# Antibody Fv substitutions at a site on a bacterial divalent cation tolerance protein

A tryptophan on a β-strand is the most distinctive residue of this site on the target, a bacterial divalent cation tolerance protein. The site also holds tyrosines, helical segments and many acidic side chains. All structures and binding changes described here come from computation on modelled interfaces, and none is measured.

Target sequence: MVAEHVIVTSTTDSEAAAGELAARVIEERLGACAQVVGPVTSVYRWEGEVRTDREWRVEVKTTAGRVAALAERIKQLHGYDLPEVIATPIEGGSAEYLAWVTTESGNGG

Starting Fv sequence: VH: QVQLVQSGAEVKKPGASVKVSCKAFGYNFLFYKMHWVRQAPGQGLEWVGWIFFLNGDTRYAQKFQGRVTMTRDTSISTAYMELSRLRSDDTAVYYCARRNFFRLRAYRDYWGQGTMVTVSS VL: DIQMTQSPSSVSASVGDRVTIACQASQSIWDDFNWYQQRPGKAPQLLIYKASNLESGVPSRFSGSGSGTDFTLTINSLQPEDFATYYCQQFYNNIVTFGGGTKLEIK

Here is the predicted structure of the unmutated complex.
């Protein structure tokens, strides 16, 4: 079974950038809800060094059918050359909430 | 460390094409966009576009859409910019640049030395 | 594409002066904005990134401010080596536009 609903996650280097990304993808009906979470501590290896940065995560609730369009739009809006854009399945939830996610993620297009 | 080395100066006639190369030295060029920026003599900076090394995706400034093609060869860490149907107002120094917008830490921009392209009859 | 209006186009100033250069974007670009310095015959060099952050090795007499549409570069106590052309740059939506430049000449 393929999950019908997913959370698409990206990270940015400021709360303001995360807020703009969230607003734009919701306005364009690429998801139903986008949450800005942060700051988070990001630890990663880049150019041979382990780096520690402060970032803000954007979590977008949407449907599986919208993931490709949402991911492409996030890449266009994002300031990073290689932004994180990953989808995590929603294994379940209240039926009413998930129906609302479906309604708001695709009926505009 | 990171160094961008461009091909040499070119003299072209109107209507011809030019292909400028930019060889990258260093680590992890695969995950960066390579930008091209030009500057006509005595004029300001003008963005031409970028190419992403990893997958070859491109974005061009509207002014150059239809006349510019950017490519890359990842096996030799080289980006290319080809500008066709040259006009005299394409005379400029063409720079390649790796702009560092990955995770905002004090990352350095890197620019090539520039390639002079002269278009004259 | 987003238009960047940079002013003034040139400035004549003395060593020790305070100089202010402005850029205005045709739409909100948040803080996806940089300042570059270009000395004659050289490639541009990043001066300030994300509107207000000094690049490594840039003297503290340089500062940047602004967000949204209005951005300012300030040079306090101008030095002879600051003679150069300054460009603003926006990079919102992974599309880049430069301002027209400001040539700073020392009297």
């Amino acid at each position: 079974m393929v999950a019908e609903h997913v959370i698409v996650t990206s990270t940015t280097d400021s709360e303001a950038a995360a807020g703009e990304l969230a607003a734009r993808v919701i306005e364009e009906r690429l998801g139903a809800c986008a949450q800005v979470v942060g700051p988070v501590t990001s630890v990663y290896r880049w150019e041979g060094e382990v780096r520690t940065d402060r970032e803000w995560r954007v979590e977008v609730k949407t449907t599986a059918g919208r993931v490709a369009a949402l991911a492409e739009r996030i890449k266009q809006l994002h300031g990073y050359d290689l932004p994180e854009v990953i989808a995590t399945p929603i294994e379940g939830g209240s039926a009413e909430y998930l129906a609302w996610v479906t309604t708001e993620s695709g009926n505009g297009g | 460390q990171v160094q961008l080395v461009q091909s040499g100066a070119e003299v072209k006639k109107p209507g011809a094409s030019v292909k400028v190369s930019c060889k990258a030295f260093g680590y992890n060029f695969l995950f960066y966009k390579m930008h091209w920026v030009r500057q006509a003599p005595g004029q300001g900076l003008e963005w031409v576009g970028w190419i992403f090394f990893l997958n070859g995706d491109t974005r061009y400034a509207q002014k150059f859409q239809g006349r510019v093609t950017m490519t890359r060869d990842t096996s030799i860490s080289t980006a290319y910019m080809e500008l066709s149907r040259l006009r005299s107002d394409d005379t400029a120094v063409y720079y390649c640049a790796r702009r560092n917008f990955f995770r905002l830490r004090a990352y350095r921009d890197y620019w090539g030395q520039g390639t002079m392209v002269t278009v004259s009859s | 594409d987003i238009q960047m209006t940079q002013s003034p186009s040139s400035v004549s100033a003395s060593v020790g002066d305070r100089v202010t250069i402005a850029c205005q974007a045709s739409q909100s670009i948040w803080d996806d904005f940089n300042w570059y310095q270009q000395r004659p015959g050289k490639a541009p060099q990043l001066l300030i990134y994300k509107a207000s952050n000094l690049e490594s090795g840039v003297p503290s007499r340089f500062s940047g401010s602004g967000s949204g549409t209005d951005f300012t570069l300030t040079i306090n106590s101008l030095q002879p080596e600051d003679f150069a052309t300054y460009y603003c740059q926006q990079f919102y939506n992974n599309i880049v536009t430069f301002g027209g430049g400001t040539k700073l000449e020392i009297k």

The prefixes H: and L: mark the binder's heavy and light chains, and unprefixed residues belong to the target. Numbering is sequential along each chain.

## H:p.Arg98Tyr and L:p.Trp30Tyr

For H:p.Arg98Tyr with L:p.Trp30Tyr, the predicted binding verdict is unfavorable. In the starting design, H:Arg98 in CDR-H3 forms a salt bridge with Glu47, and L:Trp30 in CDR-L1 rests against helical Ala16 and Glu20. Tyrosine cannot supply the salt bridge, but the mutant has no reliable modelled placement, so its contacts are unknown. The start remains the running best.

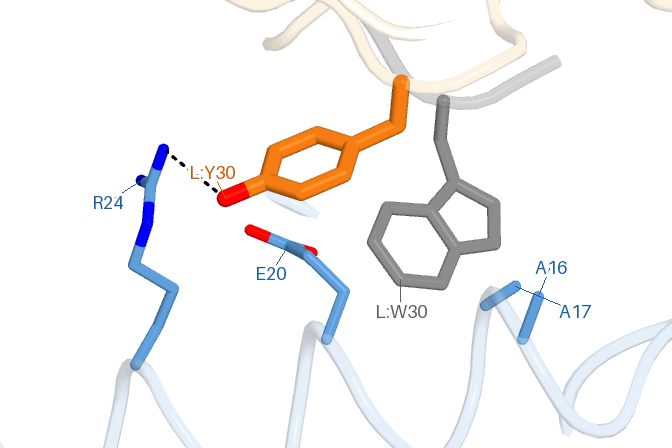
L:p.Trp30Tyr is shown with the old side chain gray, the new one orange, and target Ala16, Ala17, Glu20 and Arg24 blue. The close-ups each come from a single predicted structure, whose polar contacts are dashed; the text follows the consensus of the predictions, so the two can differ.

## H:p.Asn28Arg and L:p.Asp31Asn

H:p.Asn28Arg with L:p.Asp31Asn is expected to leave the complex about as stable as before. Both asparagine and arginine at H:28 only graze Glu47, and L:Asn31 merely brushes Glu20. These positions seem peripheral, and neither substitution is kept.

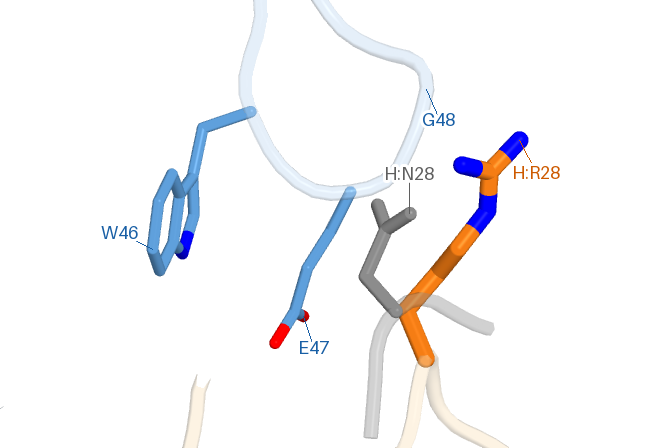
H:p.Asn28Arg is shown with target Trp46, Glu47 and Gly48.

## H:p.Tyr107Glu and L:p.Trp30Phe

Once H:p.Tyr107Glu and L:p.Trp30Phe are introduced, binding is expected to decrease relative to the running best. H:Tyr107 has no stable contact to lose, whereas L:Trp30 lies on the helix. Adding negative charge may suit this acidic site poorly, but the mutant's placement is too uncertain to show a cause. The pair is dropped.

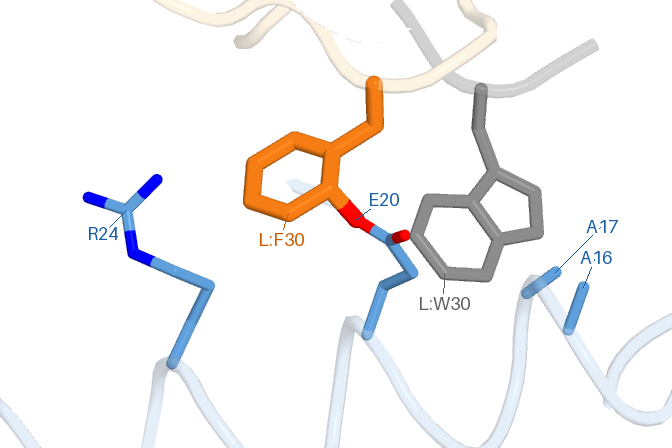
L:p.Trp30Phe is shown with target Ala16, Ala17, Glu20 and Arg24.

## H:p.Lys33Arg and L:p.Asn94Met

H:p.Lys33Arg with L:p.Asn94Met appears to impair predicted binding. H:Lys33 meets Asp81 through packing and a backbone hydrogen bond, while L:Asn94 bonds to the Lys75 backbone. Methionine lacks the amide suited to that bond, though no dependable model of the mutant complex confirms this explanation. The running best stands.

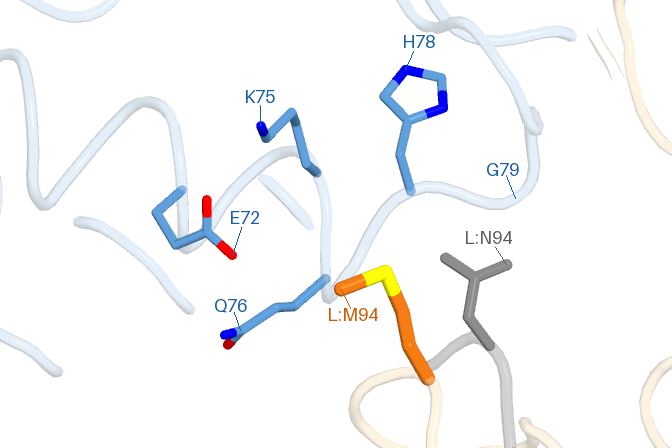
L:p.Asn94Met is shown with target Lys75, Gln76 and His78.

## H:p.Arg105Ser and L:p.Trp30Leu

For H:p.Arg105Ser with L:p.Trp30Leu, the predicted binding verdict is strongly favorable. The H:Arg105 salt bridge to Asp53 gives way to a serine hydrogen bond, plus backbone hydrogen bonds with Arg51 and Asp53. L:Leu30 sits against Ala17 and Glu20. Elsewhere, H:Phe101 gains backbone bonding to Asp81, while H:Tyr32 releases Trp46 and Glu47.

Smaller side chains may let the loops settle closer to the target, although neither substitution can be credited alone. This mutant becomes the running best.

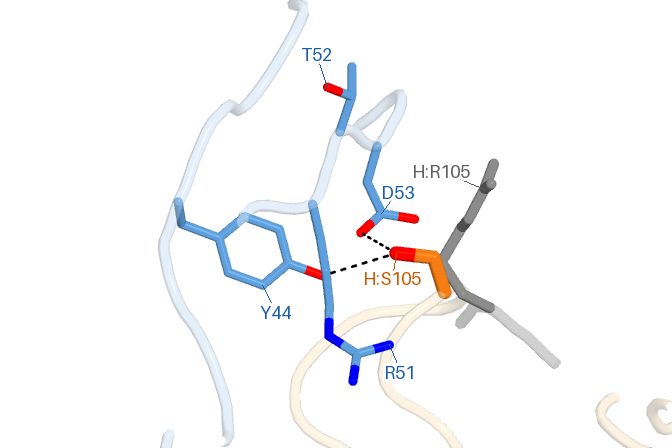
H:p.Arg105Ser is shown with target Tyr44, Arg51 and Asp53.

## H:p.Phe52Leu and H:p.Arg98Asn

H:p.Phe52Leu with H:p.Arg98Asn is expected to leave the strength of the complex roughly unchanged. The packing of H:Phe52 against Asp81 and the H:Arg98 salt bridge with Glu47 both disappear, and neither replacement makes a lasting contact. The contacts do not explain this tolerance. Neither substitution is carried forward.

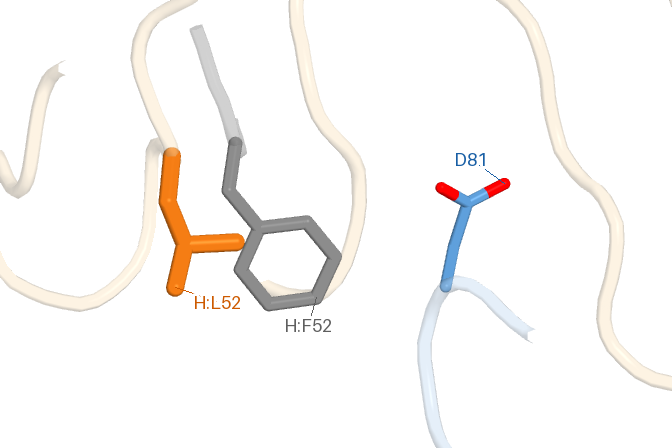
H:p.Phe52Leu is shown with target Asp81.

## H:p.Phe31Tyr and L:p.Tyr92Lys

With H:p.Phe31Tyr and L:p.Tyr92Lys in place, binding is expected to increase relative to the running best. H:Tyr31 preserves aromatic packing against Trp46 and Leu82. In CDR-L3, L:Lys92 replaces tyrosine's hydrogen bond and packing at Glu20 with a salt bridge. Charge pairing is a plausible source of the gain, but it is not tested separately. Both substitutions are kept.

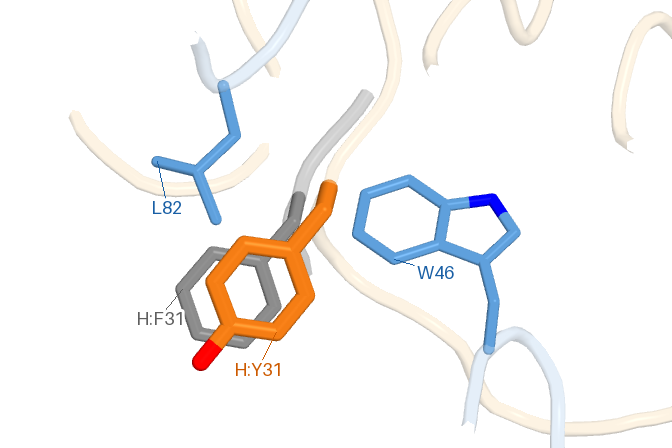
H:p.Phe31Tyr is shown with target Trp46 and Leu82.

## H:p.Phe29Met and H:p.Ser105Asp

H:p.Phe29Met with H:p.Ser105Asp appears to impair modelled binding. H:Phe29 lies against Trp46 and Glu47 in the running best, and methionine holds neither contact. H:Asp105 loses serine's hydrogen bonds and brings a carboxylate close to Asp53. Lost packing and charge repulsion may both contribute, and the pair is dropped.

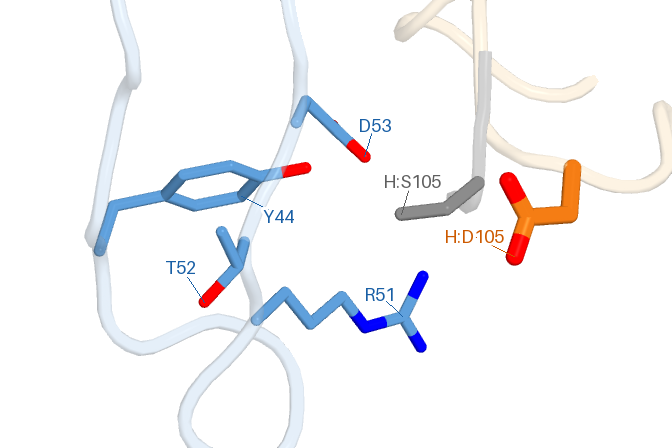
H:p.Ser105Asp is shown with target Tyr44, Arg51 and Asp53.

## H:p.Phe101Trp and H:p.Arg108Phe

For H:p.Phe101Trp with H:p.Arg108Phe, the predicted binding verdict is strongly unfavorable. H:Phe101 touches Gly79 and Tyr80 and pairs its backbone with that of Asp81. Tryptophan instead meets Trp46, and the binder shifts on the target. H:Phe108 removes a positive charge near Arg51 but makes no stable contact. The bulkier indole may not fit beside the Asp81 loop. The running best is retained.

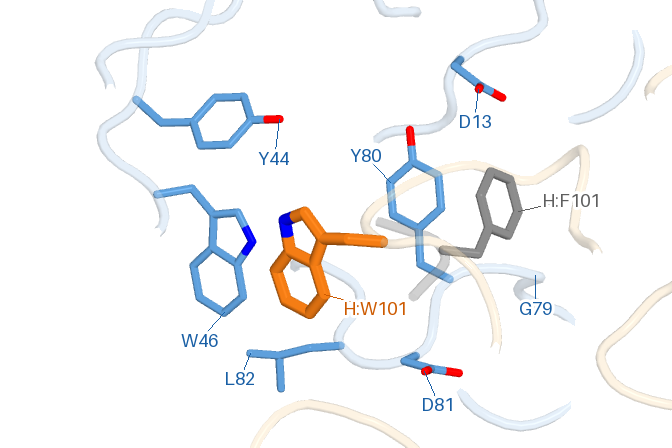
H:p.Phe101Trp is shown with target Trp46, Gly79, Tyr80 and Asp81.

## H:p.Phe101Gly and L:p.Asn93Tyr

H:p.Phe101Gly with L:p.Asn93Tyr is expected to strengthen the complex. H:Gly101 gives up ring packing but keeps the backbone pairing with Asp81, suggesting that the main chain matters most here. Whereas L:Asn93 only skims Gln76 and Leu77, L:Tyr93 hydrogen-bonds to Glu20 and Arg24 and lies against Glu20 and Leu77. Its ring and hydroxyl seem suited to this partly charged, partly nonpolar surface.

H:Tyr32 also regains Trp46 and Glu47 as H:Phe29 leaves them. The mutant becomes the running best.

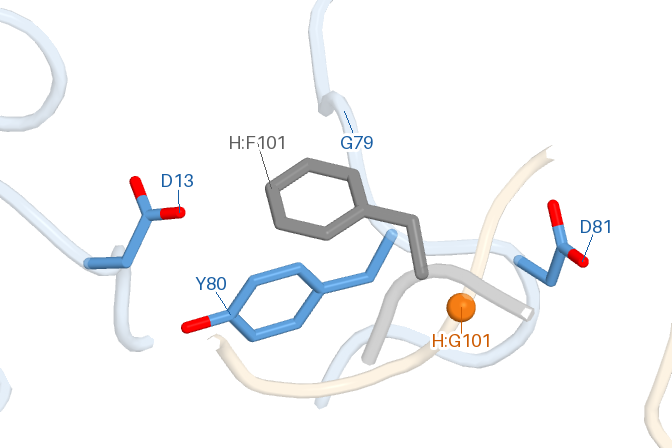
H:p.Phe101Gly is shown with target Gly79, Tyr80 and Asp81.

## H:p.Phe102Trp and H:p.Ser105His

Once H:p.Phe102Trp and H:p.Ser105His are introduced, binding is expected to stay about level with the running best. H:Trp102 retains Trp46 but trades Tyr44 and Tyr80 for Leu82. H:His105 loses serine's bonds to Tyr44, Arg51 and Asp53. New packing against Leu82, which H:Phe52 also reaches, may offset the losses. The pair is not kept.

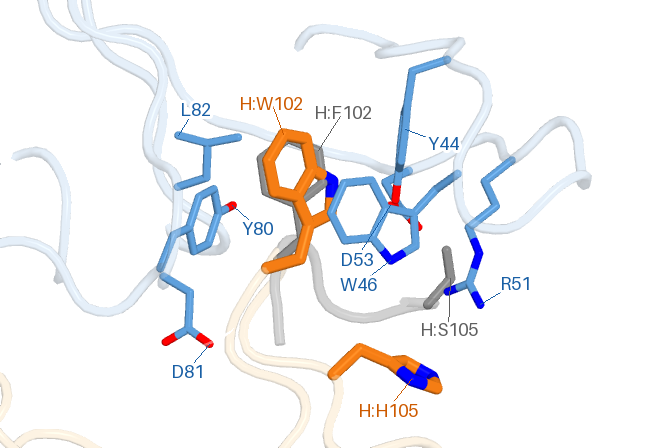
H:p.Phe102Trp and H:p.Ser105His are shown with target Tyr44, Trp46, Asp53 and Leu82.

## H:p.Tyr32Arg and H:p.Lys33Phe

H:p.Tyr32Arg with H:p.Lys33Phe appears to impair predicted binding severely. H:Arg32 still touches Trp46 and forms a salt bridge with Glu47, in place of tyrosine's hydrogen bonds to both. H:Phe33 stays against Asp81 without the backbone hydrogen bond, and L:Asn94 loses its bonds to Lys75 and Gln76. The new charge pair apparently cannot replace this network, and the mutant is set aside.

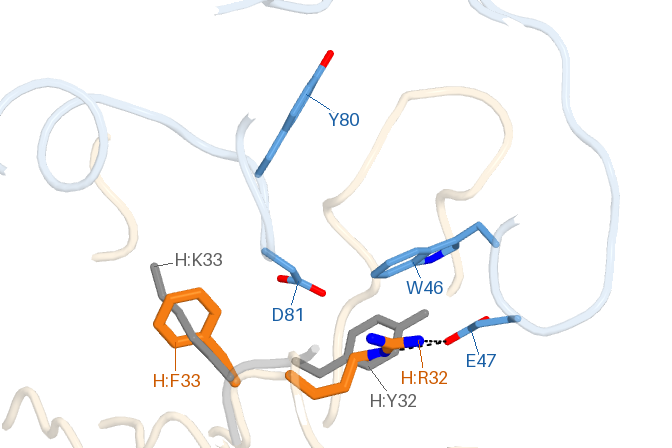
H:p.Tyr32Arg and H:p.Lys33Phe are shown with target Trp46, Glu47 and Asp81.

## H:p.Asp57Ser and H:p.Phe102Glu

For H:p.Asp57Ser with H:p.Phe102Glu, the predicted binding verdict is unfavorable. H:Ser57 loses only a glancing contact with Lys75. H:Phe102 nestles among Tyr44, Trp46 and Tyr80, whereas glutamate scarcely reaches Tyr80. A carboxylate is probably a poor partner for this aromatic cluster. The running best stands.

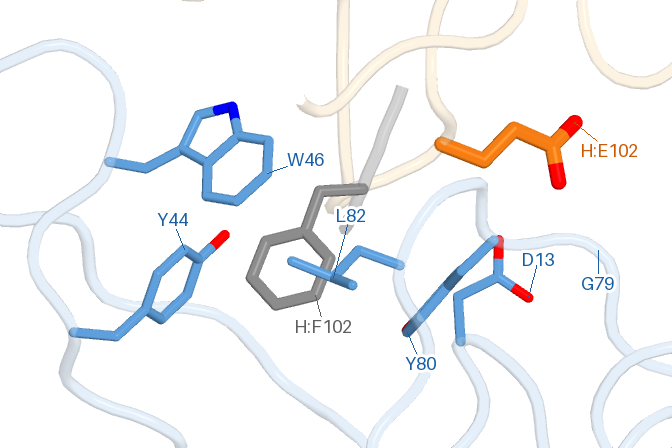
H:p.Phe102Glu is shown with target Tyr44, Trp46 and Tyr80.

## H:p.Leu104Pro and L:p.Tyr93Gly

H:p.Leu104Pro with L:p.Tyr93Gly is expected to weaken the complex. H:Pro104 fits against Asp13, Asp53 and Tyr80, where leucine only grazes Asp53. L:Gly93, however, loses tyrosine's hydrogen bonds and packing on the helices, which may outweigh the added contacts. Neither substitution is kept.

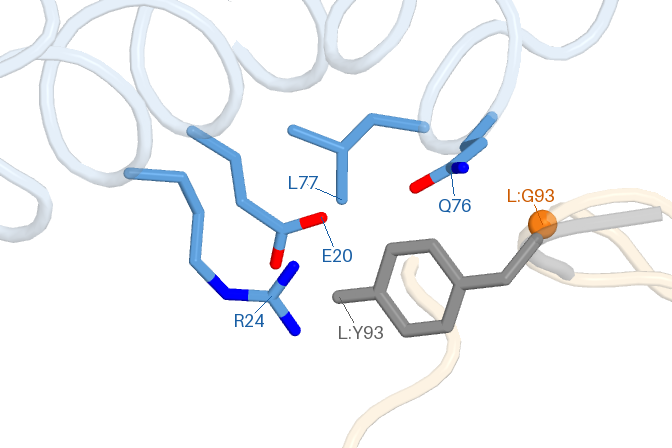
L:p.Tyr93Gly is shown with target Glu20, Arg24, Gln76 and Leu77.

## H:p.Tyr31Phe and L:p.Tyr93Gly

With H:p.Tyr31Phe and L:p.Tyr93Gly in place, binding is expected to decrease relative to the running best. H:Phe31 keeps Leu82 but loses Trp46, and L:Gly93 again gives up Glu20 and Arg24. The same outcome beside different partner substitutions points to the loss of L:Tyr93, without isolating it. The pair is dropped.

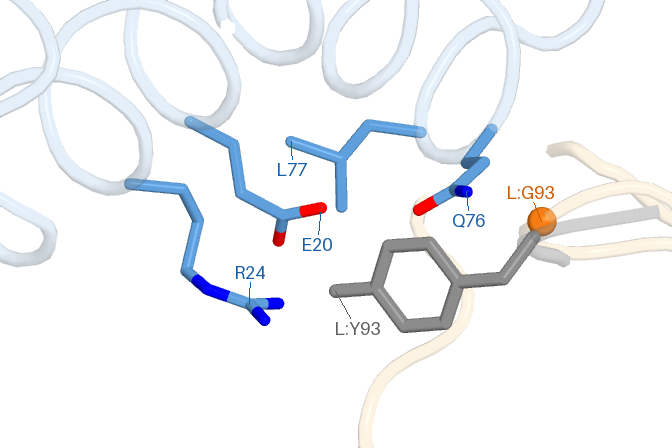
L:p.Tyr93Gly is shown with target Glu20, Arg24, Gln76 and Leu77.

## The final design and the preferences of the site

The overall best design carries H:p.Phe31Tyr, H:p.Phe101Gly, H:p.Arg105Ser, L:p.Trp30Leu, L:p.Tyr92Lys and L:p.Asn93Tyr. It is predicted to bind far better than the start, and its interface is modelled with confidence.

Final Fv sequence: VH: QVQLVQSGAEVKKPGASVKVSCKAFGYNFLYYKMHWVRQAPGQGLEWVGWIFFLNGDTRYAQKFQGRVTMTRDTSISTAYMELSRLRSDDTAVYYCARRNGFRLSAYRDYWGQGTMVTVSS VL: DIQMTQSPSSVSASVGDRVTIACQASQSILDDFNWYQQRPGKAPQLLIYKASNLESGVPSRFSGSGSGTDFTLTINSLQPEDFATYYCQQFKYNIVTFGGGTKLEIK

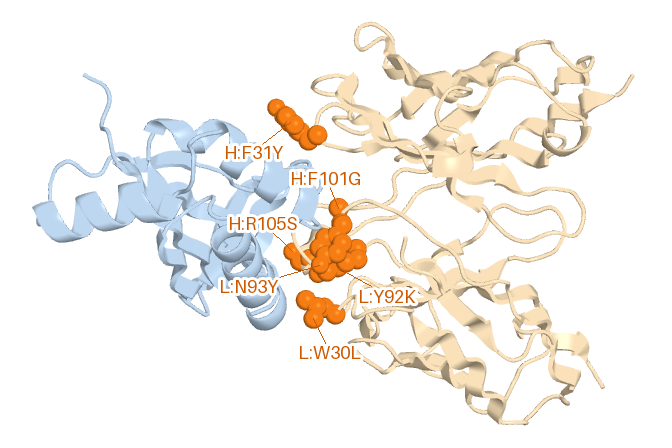
The whole final complex is shown with the target pale blue, the binder pale orange, and side chains that differ from the start as orange spheres.

Around Trp46, the predictions favor aromatic side chains at H:31, H:32 and H:102, with tyrosine at H:32 also bonding to Glu47. Asp81 is held through backbone hydrogen bonds with H:Lys33 and H:Gly101, and small, polar H:Ser105 suits the strand bearing Arg51 and Asp53. Basic residues meet the target's acids: H:Arg98 pairs with Glu47, H:Arg103 with Glu55, L:Lys50 with Asp13 and L:Lys92 with Glu20, although the first pair seems dispensable. On the helical side, the favored set is aliphatic L:Leu30, L:Tyr93 with its ring and hydroxyl, and L:Asn94 with an amide for the target backbone.

Because the substitutions come in pairs, what to avoid is inferred. The predictions disfavor acidic residues at H:102 and H:105, tryptophan at H:101, glycine at L:93, and replacements that disturb the hydrogen bonds of H:Tyr32, H:Lys33 and L:Asn94.